# Fitting a minibinder to a Streptomyces MmcQ/YjbR protein

The binder covers a patch of strands and neighbouring loops on an MmcQ/YjbR family DNA-binding protein from Streptomyces. This surface mixes aromatic and charged side chains with exposed backbone. Every structure and binding outcome here comes from prediction, and none is measured.

Target sequence: MDGQELQKIARDHTAALPGTDQEHRFDPDWELHKVGGKVFMLMTDMPGRPVVILKADPDDATALRKQYADITPGYHMNKGHWITMQGGDIIDAKLVKELVTDSYRLVAGALPKAKQPVDPHTHNPHA

Starting binder, 64 residues: PVITEEEMEEVVRYLLDAIFEPDEELDEDAHEGMALPIYKVAGGKADEKELLPAAKELVKRIRQ

This is the structural model for those sequences.
Amino acid sequence: MDGQELQKIARDHTAALPGTDQEHRFDPDWELHKVGGKVFMLMTDMPGRPVVILKADPDDATALRKQYADITPGYHMNKGHWITMQGGDIIDAKLVKELVTDSYRLVAGALPKAKQPVDPHTHNPHA
Amino acid sequence: PVITEEEMEEVVRYLLDAIFEPDEELDEDAHEGMALPIYKVAGGKADEKELLPAAKELVKRIRQ
Repeated sequence: MDGQELQKIARDHTAALPGTDQEHRFDPDWELHKVGGKVFMLMTDMPGRPVVILKADPDDATALRKQYADITPGYHMNKGHWITMQGGDIIDAKLVKELVTDSYRLVAGALPKAKQPVDPHTHNPHA
Repeated sequence: PVITEEEMEEVVRYLLDAIFEPDEELDEDAHEGMALPIYKVAGGKADEKELLPAAKELVKRIRQ
């Protein structure tokens, strides 16, 4: 999967998540996706290639970086909480969608309850 | 500088509100991430190294 297709899949998947907003800020190449006013995904070409930057639980971020060569520490973000995904042969659409959803859940779940969107995924009994 | 201190403060306030929890500490990479948007607002005319101390000072001041 190349980096442009990576960003397209992440963007399209995000558009289906409840209560999300898209914003371009500081540069047309900097794309921010938010839930309840908080960013859960950034997309940019600034490291010289198309990337998707996502929040992850610190243990998951560590495991993902060890498992996937195309997953690195968050570009200009707190390294313990953010990952950077680039295009690669082992990166597929299923992984991209899972990681985007995981980031969305982490950020939405940390919002004050009044700001949380009503989302079937937050009420899913699957644990 | 092609950017005012007020404009730099607006960038840092936005990013602190949008990306970080109020009590979340920023590591060195996250402070660099504050400086990069300031550099972009300045039209790419400022050195990132000059902006990093300013970004750190603004984070400290805003969180008081």

Initially, the binder's first helix lies against target F26 and V39, its connecting loop follows target N78, and its second helix reaches target M77, K79 and F26. Each candidate is compared with the working design, the best so far.

## L to W at position 36

This variant is predicted to bind more tightly than the starting binder. In the second helix, L36 only grazes target Y75 and H76, whereas W36 rests against target W30 and H76. The larger ring probably buries more surface. The candidate becomes the working design.

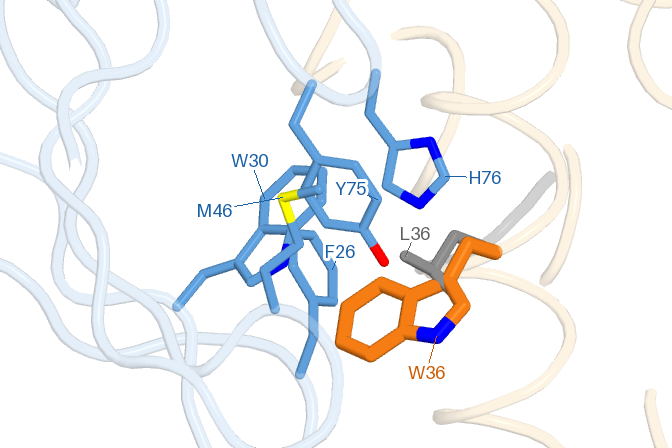
L to W at position 36 near target W30, Y75 and H76, with the old side chain gray, the new one orange and target residues blue. Dashes in these pictures mark polar contacts in a single prediction; only those that persist from model to model count as bonds in the text.

## E to Q at position 7, D to S at 29, W to L at 36, P to M at 37

With these changes, the modelled interaction is reinforced. Binder S29 gives up a salt bridge to target K79 but hydrogen-bonds to the backbone of target H76 and M77, suggesting that a small hydroxyl suits this loop. The restored L36 touches target W30, M46 and H76, M37 keeps proline's contact with target W30 but not F26, and Q7 has no steady partner. Binder K40 gains a salt bridge to target D27. No single change can take the credit, and all carry forward.

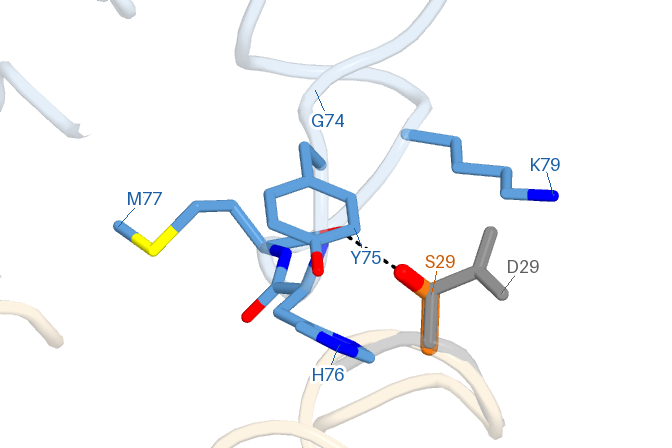
D to S at position 29, beside target H76, M77 and K79.

## E to P at position 21, H to L at 31

The loop and second helix are changed together, and the predicted outcome is a steep decline. Neither position has much target contact before or after, but neighbouring F20 loses its backbone hydrogen bond to target K38, and V11 leaves target F26. Proline may distort the loop, though its effect is not isolated. The working design stands.

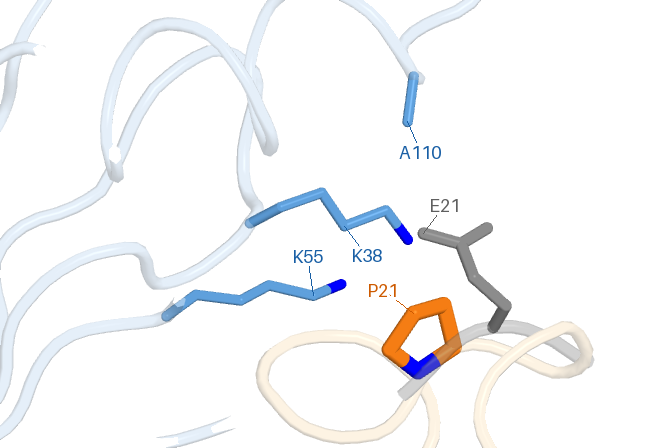
E to P at position 21, with target K38, K55 and A110.

## V to K at position 11, Y to F at 14

This first-helix variant shows greatly reduced binding in the model. K11 barely reaches target F26, which valine lay against. F14 still meets that ring but lacks the hydroxyl for tyrosine's hydrogen bonds to target E23 and K34. Either loss could matter, and neither change is kept.

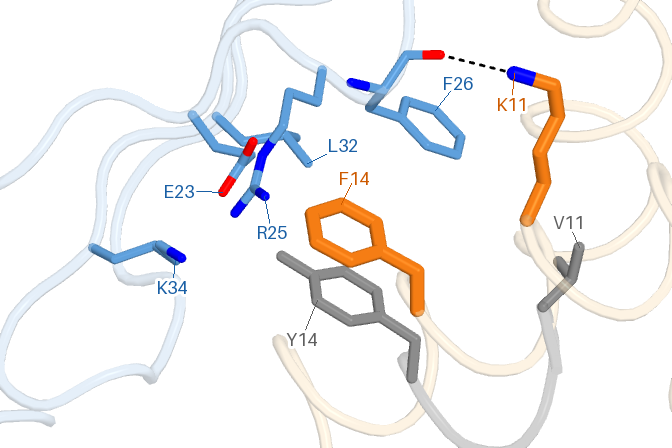
V to K at position 11 and Y to F at 14, with target E23, F26 and K34.

## L to P at position 26, I to M at 38

If the binder takes these changes, its complex is expected to form more readily. Position 26 still only brushes target N78, and position 38 has no steady contact, so direct contacts do not explain the gain. Binder S29 adds a hydrogen bond to the backbone of target G74, perhaps because proline steadies the loop. Both changes enter the working design.

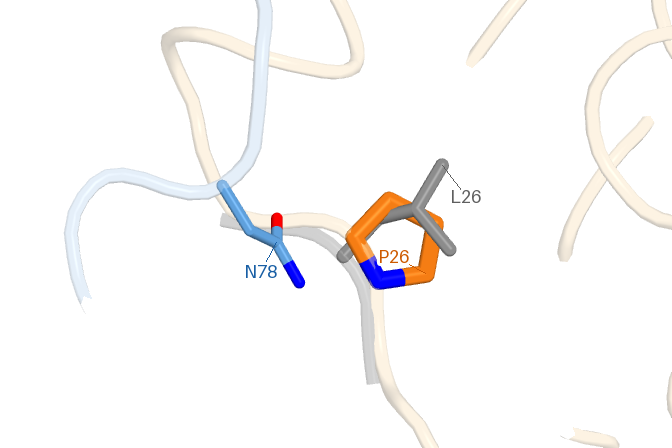
L to P at position 26, near target N78.

## F to I at position 20

This variant is predicted to bind less tightly than the working design. The backbone hydrogen bond from F20 to target K38 disappears, and I20 merely skims target N78. Binder E24 also loses its bond to target N78. Isoleucine branches close to the backbone, which may disfavor this loop shape. F20 stays.

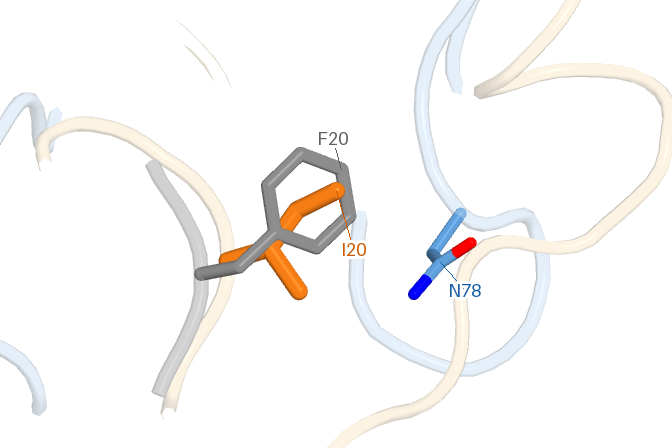
F to I at position 20, near target N78.

## A to S at position 18, D to S at 27, S to D at 29, A to F at 30

These changes severely undermine the computed interaction, leaving no reliable placement for the binder. The original residues engage target V39 and the loop from target G74 to K79. Disturbing both anchors may be the cause, but the effects cannot be separated. The candidate is dropped.

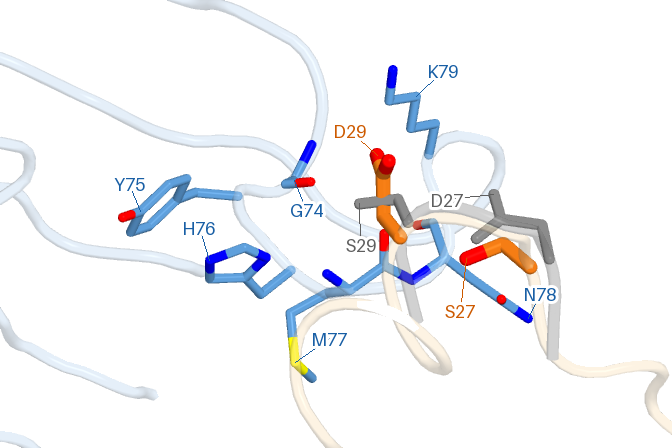
D to S at position 27 and S to D at 29, laid onto the earlier pose beside target G74 to K79.

## E to K at position 25

A loop charge is reversed, and the predicted outcome is essentially no change. Either residue bonds to target N78 through its own backbone, which probably explains the tolerance. The working design keeps E25.

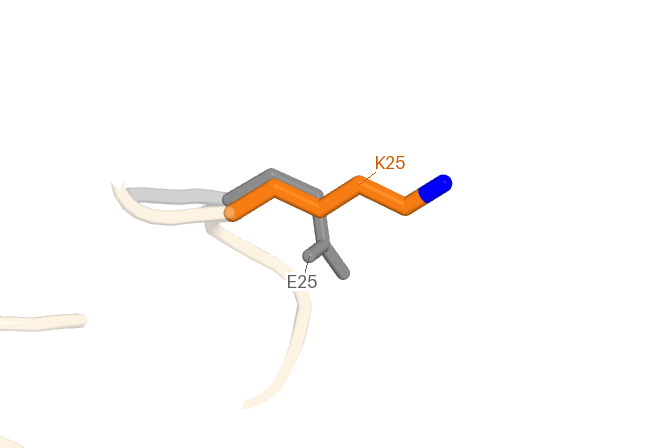
E to K at position 25, with no target residue close enough to draw.

## I to V at position 19, E to Y at 21, P to S at 26, S to V at 29

The candidate shows much weaker predicted binding, and its placement is too uncertain to read contacts. Valine shortens the side chain that sat against target V39, M77 and W82 at position 19, and removes the hydroxyl at 29. These seem likelier causes than the lightly engaged positions 21 and 26. Nothing carries forward.

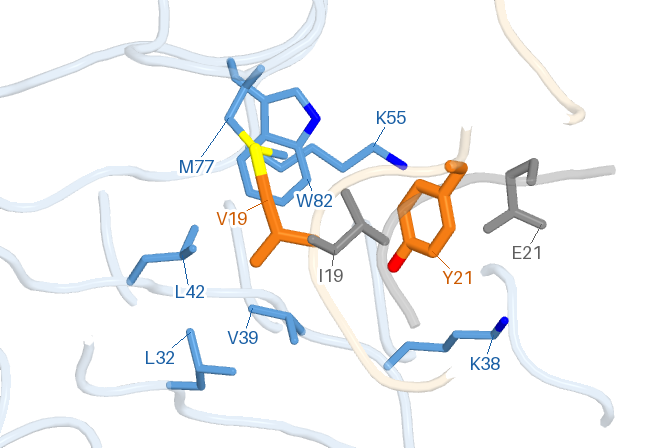
I to V at position 19 and E to Y at 21, with target V39, K55, M77 and W82.

## A to Q at position 30

With glutamine here, the complex is expected to form far less readily. A30, in the second helix, nestles against target M77. Q30 touches both target M77 and N78, but I19 loses target W82, and polar links to target R25 and K34 disappear. The longer side chain probably nudges the binder out of its seat. A30 stays.

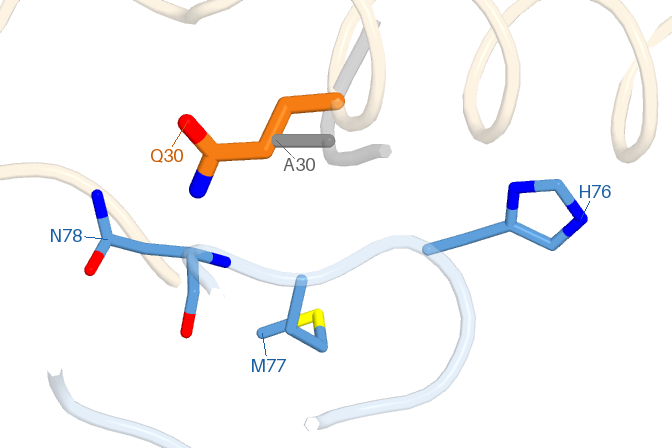
A to Q at position 30, beside target H76, M77 and N78.

## D to L at position 27, A to T at 30, E to S at 32, K to R at 40

This variant is predicted to bind far less tightly. The binder shifts, and R40 trades lysine's salt bridges with target D27 and D29 for contacts around target W30, T44 and M46. Binder L27, T30 and S32 have no steady partners, and I19 leaves target V39 and W82. The new contacts apparently cannot repay these losses, and the candidate is set aside.

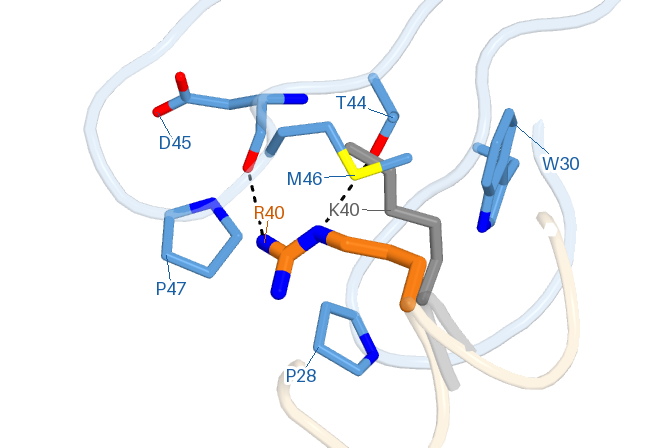
K to R at position 40 near target W30, T44 and M46, with the old binder laid onto the new pose.

## F to L at position 20, E to D at 32

The modelled interaction is largely undisturbed by this pair. L20 preserves the backbone bond to target K38, and position 32 still only grazes target H76. This fits the idea that isoleucine's branching mattered more than losing the ring. The working design remains as it is.

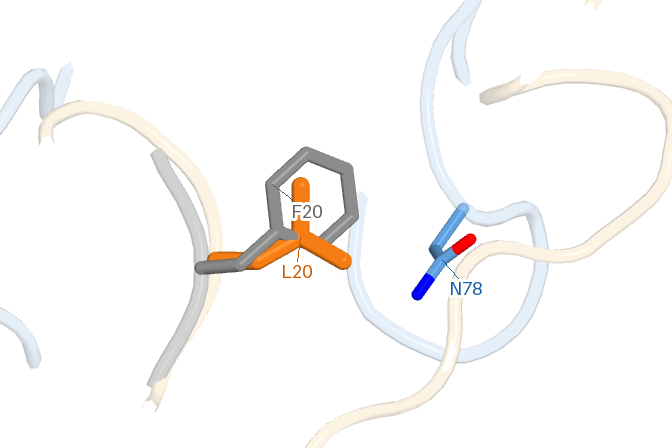
F to L at position 20, near target N78.

## A to F at position 30

Phenylalanine replaces alanine, and the predicted outcome is a large decline. F30 makes only glancing contact with target H76, M77 and N78, losing alanine's close fit, while Y14 comes away from target F26. As with glutamine, there seems to be too little room. The change is discarded.

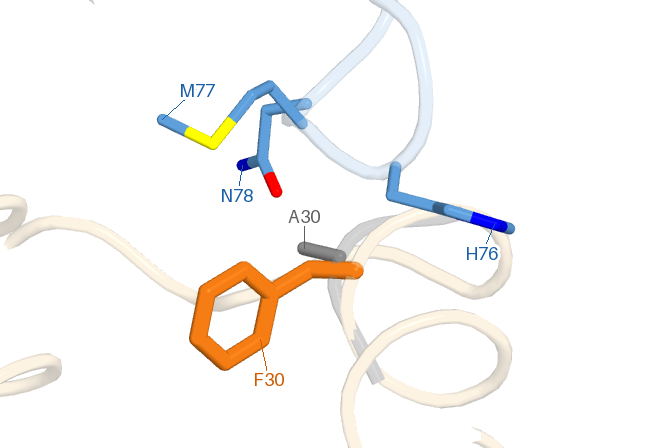
A to F at position 30, beside target H76, M77 and N78.

## Y to E at position 14, A to Y at 18, P to Q at 26, G to T at 33

This candidate shows sharply reduced computed binding, with no dependable bound arrangement. Glutamate removes the ring at 14 and may repel target E23, while tyrosine may crowd the backbone pairing of position 18 with target V39. Neither explanation is isolated, and no change is kept.

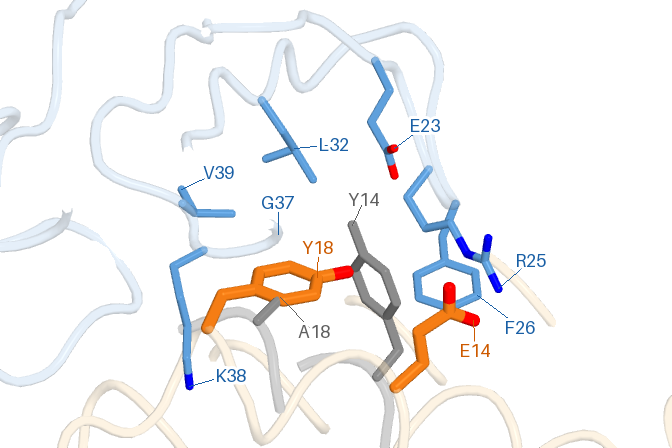
Y to E at position 14 and A to Y at 18, laid onto the earlier pose near target E23, F26 and V39.

## D to S at position 27

If the binder takes serine here, the complex is predicted to form less readily. S27 still holds target N78 but loses aspartate's bond to the backbone of target K79. Nearby S29 also loses its bonds to target G74 and M77, suggesting that aspartate organizes this stretch. Binder D27 stays.

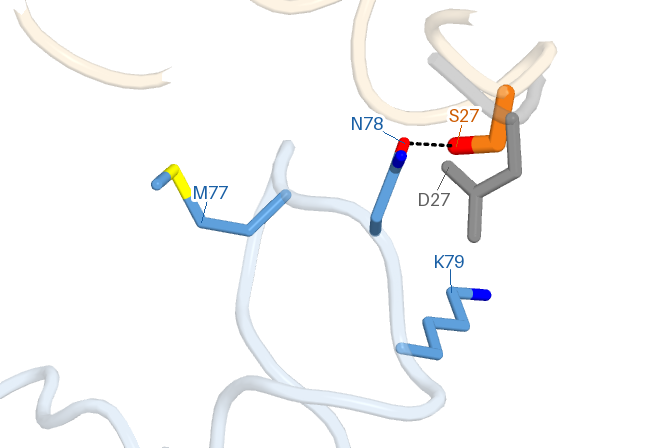
D to S at position 27, with target M77, N78 and K79.

## E to L at position 24, E to K at 25, M to I at 37, V to A at 41

This variant is expected to bind much less tightly. L24 cannot make glutamate's hydrogen bond to target N78, I37 keeps target F26 but loses target D27 and W30, and A41 no longer reaches target F26. K25 was neutral alone, so the other changes are likelier causes. All are dropped.

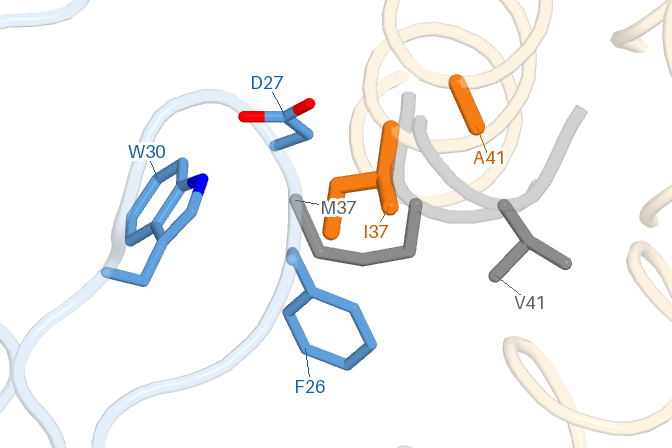
M to I at position 37 and V to A at 41, with target F26, D27 and W30.

## Y to N at position 14, F to D at 20, G to T at 33, M to G at 37

Together these changes badly undermine the predicted interaction, and no trustworthy pose emerges. Losing Y14 and M37 plausibly strips the cover from target F26 and W30, though the other changes may contribute. The working design is retained.

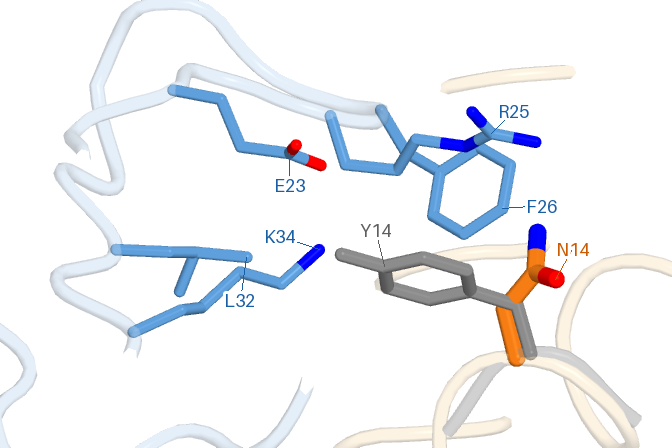
Y to N at position 14, laid onto the earlier pose near target E23, F26 and K34.

## The resulting design

Best overall sequence: PVITEEQMEEVVRYLLDAIFEPDEEPDESAHEGMALMMYKVAGGKADEKELLPAAKELVKRIRQ

It carries E to Q at position 7, L to P at 26, D to S at 29, P to M at 37 and I to M at 38. Its predicted binding is far better than the starting binder's, and its interface is modelled with confidence.

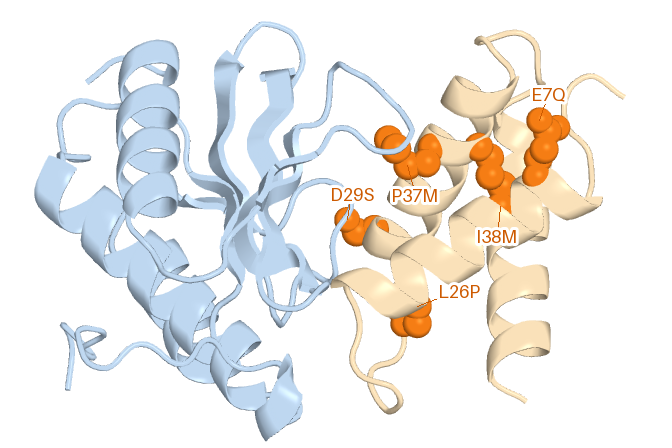
The final complex, with the target pale blue, the binder pale orange and side chains that differ from the start as orange spheres.

## What this target wants

The predictions favor nonpolar cover for target F26 and W30, supplied by binder V11, L36, M37 and V41, with Y14 adding both a ring and a hydrogen-bonding hydroxyl. Small A18 pairs with the target V39 backbone, and hydrophobic I19 lies against target M77 and W82. Support for these choices comes mostly from grouped changes.

Along the target loop from G74 to K79, the models favor aspartate at binder position 27, a small alanine at 30 and, less directly, serine at 29. Position 25 tolerates charge reversal, and position 20 accepts phenylalanine or leucine. The predictions disfavor bulk at 30, isoleucine at 20, and new contacts that cost the binder its existing backbone hydrogen bonds.